Target: the metal-sulfur cluster assembly factor from Burkholderiales.

Target sequence: MASNPVGEALVAQARERLRQVMDPELGVNIVDLGLVESLHASAEGLALRMTLTSAACPMAESLLDEVEASLQALLPAPLQLDIELVFDPPWTPARMSAAARAQLGWGESAP

Starting binder sequence: SFREAFLRRIERLKEELKGELARAESPEESIAIIERHIERLKGVIKEFGLAPQSEEFQIAFKLITKYRNLLREVEALQ

A model of the two together, with the target as the first chain:
């Protein structure tokens, strides 16, 4: 499919917005934590697939509210937002960026 | 069963929204109705203690997302 420069800009803006959204358990933004599985723009709007650091996270609803509010700010009607939670494969610390590992005090040799 | 009780609650809320929107007389009233139903769905998640990985959580969350999209469409009519 040919790329859409407007859609690519929207994805880039959305990713930057998500860098402002902090995981309430770890206090690291969800992009650097590796929670974003995929982020795609289309003529209909924006589709996000994301995971959580724990499937039983009691703060999941609050985090999802913040994700939705942050991305909705980029999406004037009639553009739609679709968010899907995925847990397979489960999140592991290996998905974190070097910046996230440094912020949590993890060494470079952490498993 | 737990799932049956959940699904009945969801269907009841969906029918209530449909009826309330059909009777709404302004976009402002429709906005208030949709906002109230989003909060009701959040209440269902809490009442049923739904874990994020459960199918029931994902059903309720998808419906919340659908209603937020609808809310934005109604707001754009103003």
């Amino acid at each position: 499919m040919a790329s859409n420069p407007v859609g690519e800009a929207l994805v880039a803006q959305a990713r930057e917005r998500l860098r402002q959204v902090m995981d309430p358990e770890l206090g690291v933004n969800i992009v650097d934590l590796g929670l974003v599985e995929s982020l795609h723009a289309s003529a209909e709007g924006l589709a996000l697939r994301m995971t959580l650091t724990s499937a039983a996270c009691p703060m999941a609803e609050s985090l999802l509210d913040e994700v939705e509010a942050s991305l909705q700010a980029l999406l004037p009607a009639p553009l739609q937002l679709d968010i899907e939670l995925v847990f397979d494969p489960p999140w592991t610390p290996a998905r974190m960026s070097a910046a996230a590992r440094a912020q949590l005090g993890w060494g470079e040799s952490a498993p | 069963s737990f799932r049956e009780a959940f699904l009945r609650r969801i269907e009841r809320l969906k029918e209530e929204l449909k009826g309330e929107l059909a009777r709404a007389e302004s976009p402002e009233e429709s906005i208030a109705i949709i906002e109230r139903h989003i909060e009701r769905l959040k209440g269902v998640i809490k009442e049923f203690g739904l874990a994020p990985q459960s199918e029931e959580f994902q059903i309720a969350f998808k419906l919340i997302t659908k209603y937020r999209n609808l809310l934005r469409e109604v707001e754009a009519l103003q």

Every structure and outcome here is a prediction, with no binding measurements behind it.

## Design 1

Binder E73, in helix 3, hydrogen-bonds to target Q80, and binder A76 grazes target A77. What follows from E73Y with A76K?

Result: Computed binding goes down sharply, and the starting design remains the incumbent. No reliable binding pose emerges. Losing the Q80 bond may matter, but neither change is tested alone.

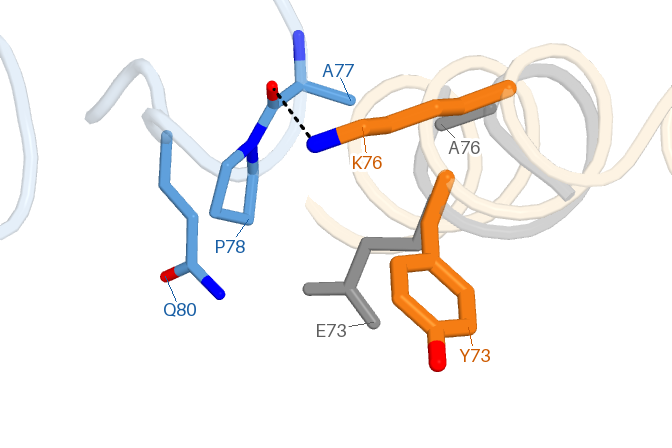
E73Y and A76K beside target A77, P78 and Q80, with old side chains gray, new ones orange and target residues blue. The close-ups each come from a single predicted structure, whose polar contacts are dashed; some don't hold up in repeat predictions, and the text doesn't count them.

## Design 2

Binder E28, in helix 2, has no lasting target contact, while loop residue Q53 rests against target A55 and F87. What do E28A and Q53S do?

Result: The modelled interface improves, making this the incumbent. S53 keeps both contacts and adds a backbone-to-backbone hydrogen bond with target A55. A smaller side chain may let the loop settle closer, though E28A could also contribute.

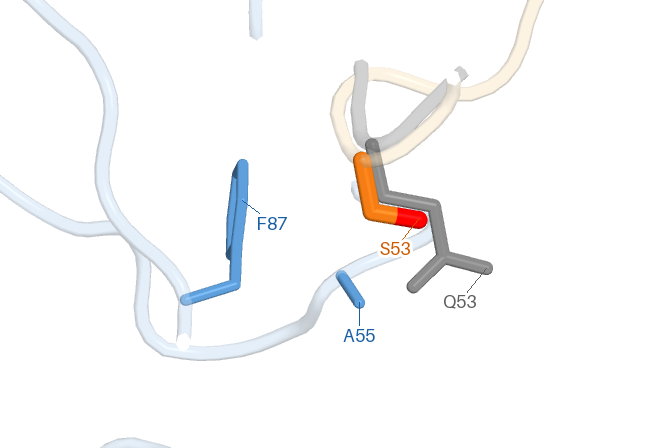
Q53S beside target A55 and F87.

## Design 3

In helix 3, binder N69 hydrogen-bonds to target Q80 and the L81 backbone, while binder A76 skims target A77. How does N69L with A76L fare?

Result: The design is predicted to bind far worse, and its placement is uncertain. Leucine's side chain cannot form the amide's hydrogen bonds, a plausible cost that is not separated from A76L.

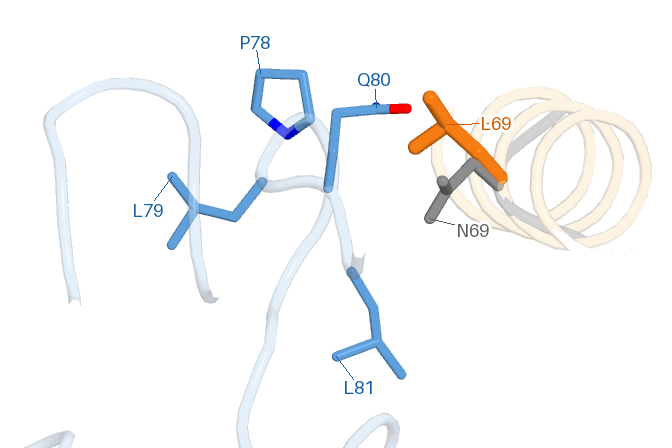
N69L superimposed on the incumbent's pose, near target Q80 and L81.

## Design 4

Binder R72, in helix 3, lies against target Q72 and hydrogen-bonds to the target's L75 backbone. What is the effect of R72I?

Result: Computed binding goes down, with no dependable pose. Isoleucine probably lacks the reach and hydrogen-bond donors that this target loop calls for.

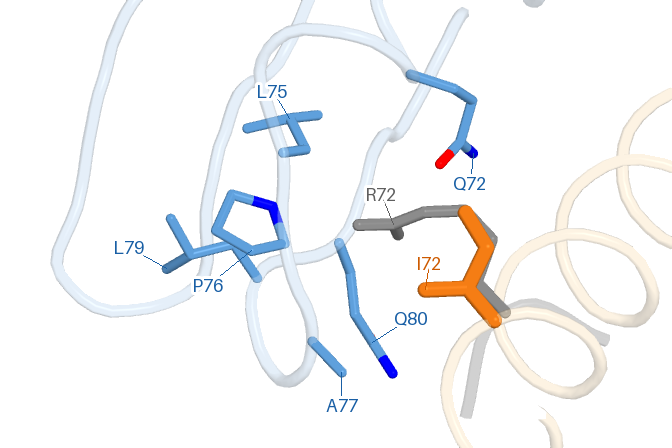
R72I near target Q72, L75 and L79.

## Design 5

Binder S53 touches target F87 and bonds to the A55 backbone. Binder Q58, in helix 3, hydrogen-bonds to the target's L85 backbone. What happens with S53L and Q58Y?

Result: The modelled interface deteriorates greatly, and the binder cannot be placed reliably. Either larger side chain might disrupt a close approach to the target backbone.

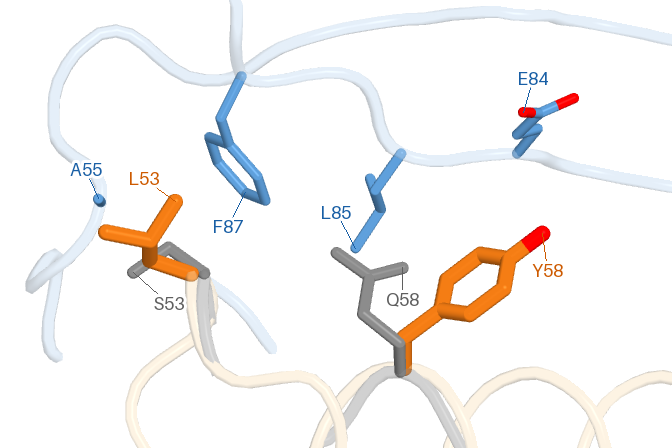
S53L and Q58Y with target A55, E84, L85 and F87.

## Design 6

Binder S53 meets target A55 and F87 from the loop. What does removing its hydroxyl through S53A do?

Result: Computed binding is essentially unchanged, and the incumbent keeps serine. Alanine preserves the packing and the backbone bond, suggesting that the hydroxyl is dispensable.

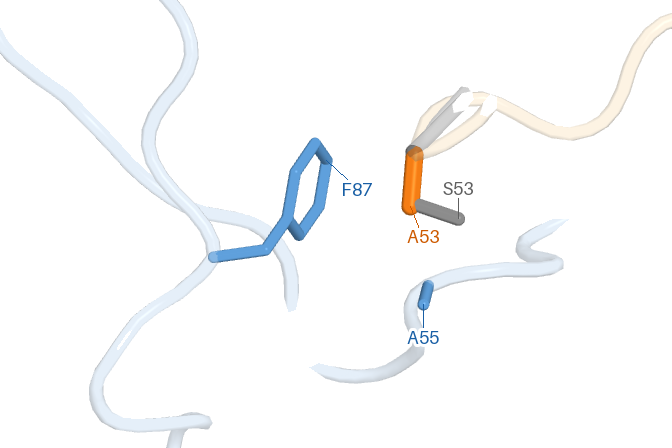
S53A beside target A55 and F87.

## Design 7

Binder K46, in helix 2, brushes target E61, while binder R72 engages target Q72 and L75. What comes of K46A with R72E?

Result: This pair is predicted to bind worse and yields no trustworthy pose. Glutamate cannot donate a hydrogen bond to a backbone carbonyl as arginine can, which may explain the loss, although K46A could share responsibility.

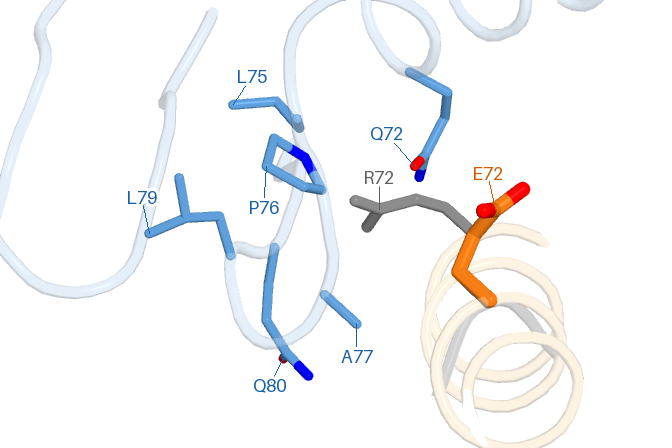
R72E near target Q72, L75 and L79.

## Design 8

In helix 3, binder K62 forms a salt bridge with target D82, and binder T65 lightly touches target E68 and L81 to I83. How do K62R and T65P fare?

Result: The modelled interface deteriorates. R62 keeps the bridge and meets target E84, while P65 contacts target Q72 and L81. However, binder S53, N69 and E73 each lose a hydrogen bond. Proline may distort the helix, though its effect is not isolated.

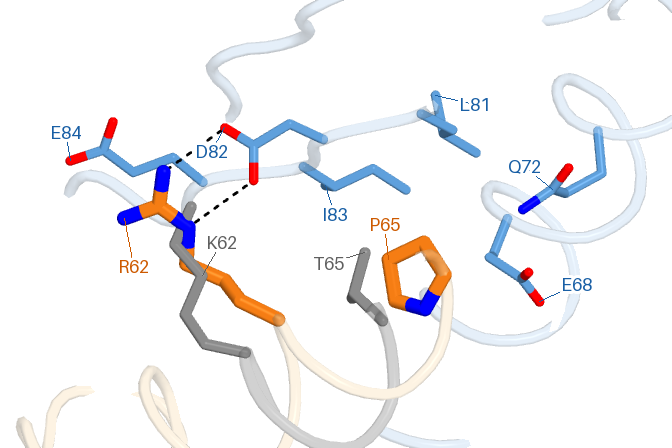
K62R and T65P with target Q72, L81, D82 and E84.

## Design 9

Binder F61, in helix 3, sits against target L64 and I83, and binder T65 has only glancing contacts nearby. What do F61I and T65L bring?

Result: Computed binding goes down steeply, leaving the pose unresolved. Isoleucine may not reach as far as the ring, or leucine may crowd position 65.

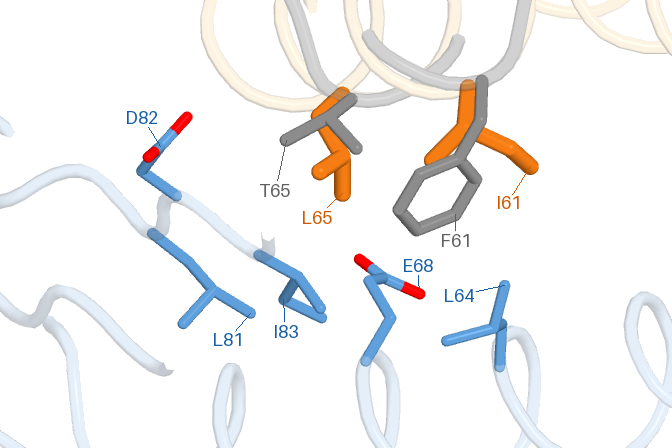
F61I and T65L near target L64, E68, L81 and I83.

## Design 10

Binder K46 just reaches target E61, and the binder's loop residue A51 grazes target A55. What follows from K46F with A51W?

Result: Computed binding goes up, and both changes enter the incumbent. W51 packs against target A56, binder T65 gains contact with target E68, and F46 has no persistent partner. The broad indole ring plausibly helps, but the credit cannot be divided.

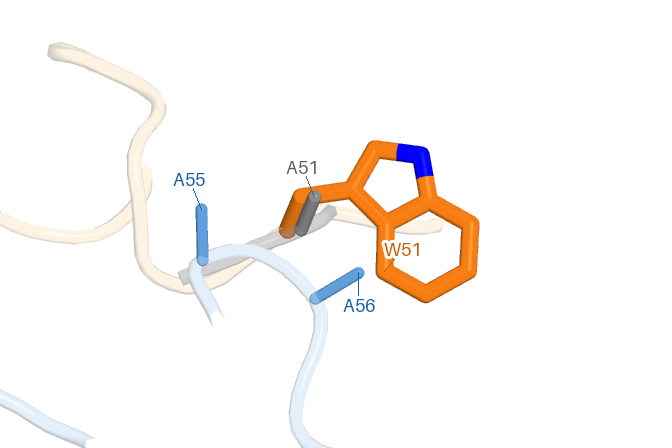
A51W beside target A55 and A56.

## Design 11

Binder W51 covers target A56, while binder K62 pairs with target D82 and touches E84. What happens with W51A and K62R?

Result: The design is predicted to bind worse. A51 only skims target A55, and R62 holds no stable contact. Lost packing, the lost salt bridge or both could be responsible.

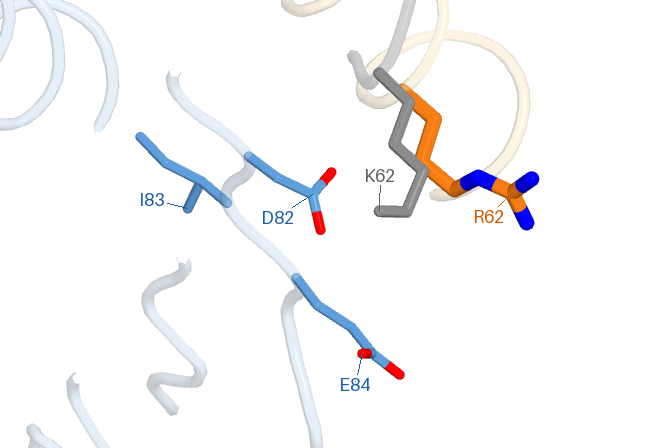
K62R near target D82, I83 and E84.

## Design 12

Binder F61 contacts target L64 and I83. Binder R72 now hydrogen-bonds to target Q72 and the backbones of L75 and L79. How does F61V with R72S fare?

Result: The modelled interface deteriorates severely, with no credible pose. Both replacements are much shorter and probably fall short of the old partners.

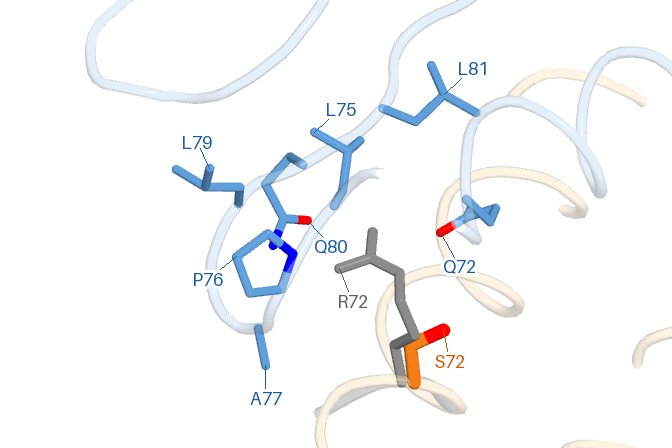
R72S superimposed on the incumbent's pose, near target Q72, L75 and L79.

## Design 13

Binder K42, in helix 2, touches target E61 and forms a salt bridge with D65, while binder R72 bonds to target Q72, L75 and L79. What do K42N and R72K do?

Result: Computed binding goes down a long way, and no clear pose is found. Asparagine removes a charge, while lysine offers fewer hydrogen-bonding options than arginine. Either could account for the drop.

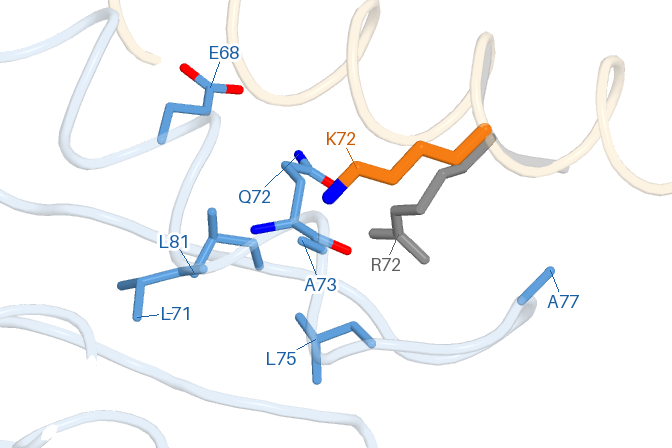
R72K superimposed on the incumbent's pose, near target E68, Q72 and L75.

## Design 14

Binder I64, in helix 3, makes no sustained contact with the target. What is the effect of I64L?

Result: The design is predicted to bind far worse. The leucine also lacks a steady target partner, yet binder T65 loses its hydrogen bond and packing with target E68. Direct contacts do not explain this; altered packing within the binder might.

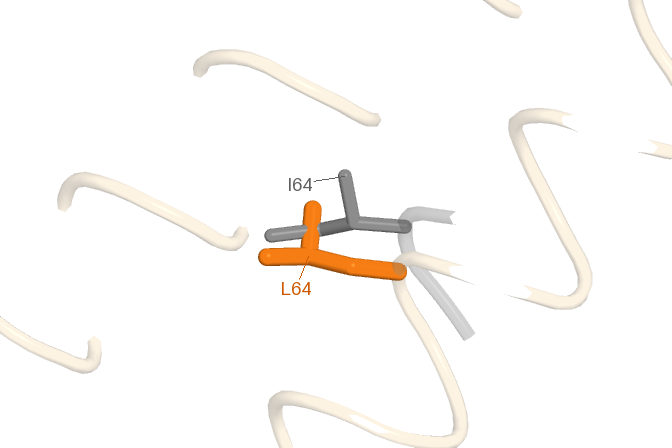
I64L, with no target residue near enough to draw.

## Design 15

Binder F61 lies against the hydrophobic target residues L64 and I83. What does F61R do?

Result: Computed binding goes up markedly, and this becomes the incumbent. R61 still touches target L64 and forms salt bridges with target E61, D65 and E68. Binder I45 and F57 gain packing against target E61 as binder K42 loses it, and binder Q58 meets target E84. Arginine seems to suit both the hydrophobic patch and its acidic rim.

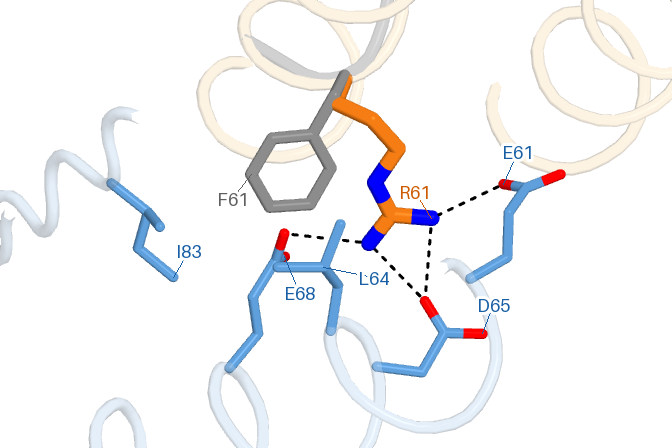
F61R with target E61, L64, D65, E68 and I83.

## Design 16

Binder K42 pairs with target D65. Binder K62 pairs with target D82, bonds to the I83 backbone and touches E84. What comes of K42Y with K62R?

Result: The modelled interface deteriorates sharply, leaving no convincing pose. Tyrosine cannot keep the D65 salt bridge, and arginine may fit position 62 less well than lysine, but their effects are not separated.

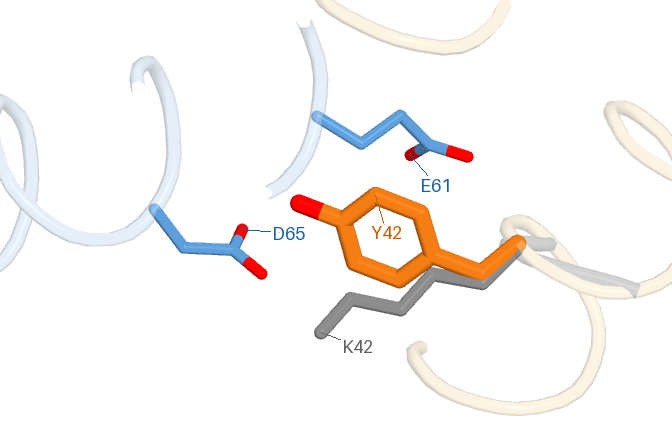
K42Y superimposed on the incumbent's pose, near target E61 and D65.

## What the predictions favor

Design 15 is the best overall and is predicted to bind far better than the start. It carries E28A, K46F, A51W, Q53S and F61R.

Final sequence: SFREAFLRRIERLKEELKGELARAESPAESIAIIERHIERLKGVIFEFGLWPSSEEFQIARKLITKYRNLLREVEALQ

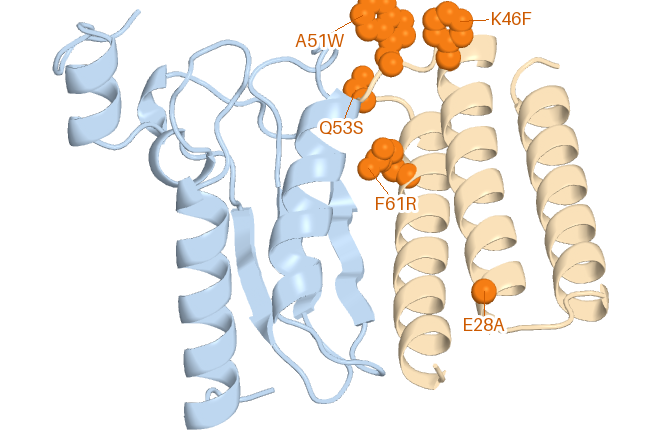
The final complex, with the target pale blue, the binder pale orange and side chains that differ from the start as orange spheres.

The predictions favor positive charge facing the target's acidic helix at E61, D65 and E68. Binder R61 gives the clearest evidence, and binder K42 and R68 add salt bridges. Binder F57 supplies hydrophobic packing against target L64 and L85.

In the binder loop, they favor a small residue at 53, either serine or alanine, with P52 and probably a large aromatic at 51 covering target A56.

Along the target strand from Q80 to L85, the preferred design uses polar and charged side chains at binder Q58, K62, N69 and E73. Binder R72 extends long hydrogen-bond donors to the neighboring target loop.

The clearest changes to avoid are R72I and I64L, each of which lowers computed binding alone. Other replacements of binder R72, loss of charge at 42, K62R, proline or leucine at 65, and hydrophobic or aromatic residues at 58, 69 or 73 also look unfavorable, though that evidence comes only from paired changes.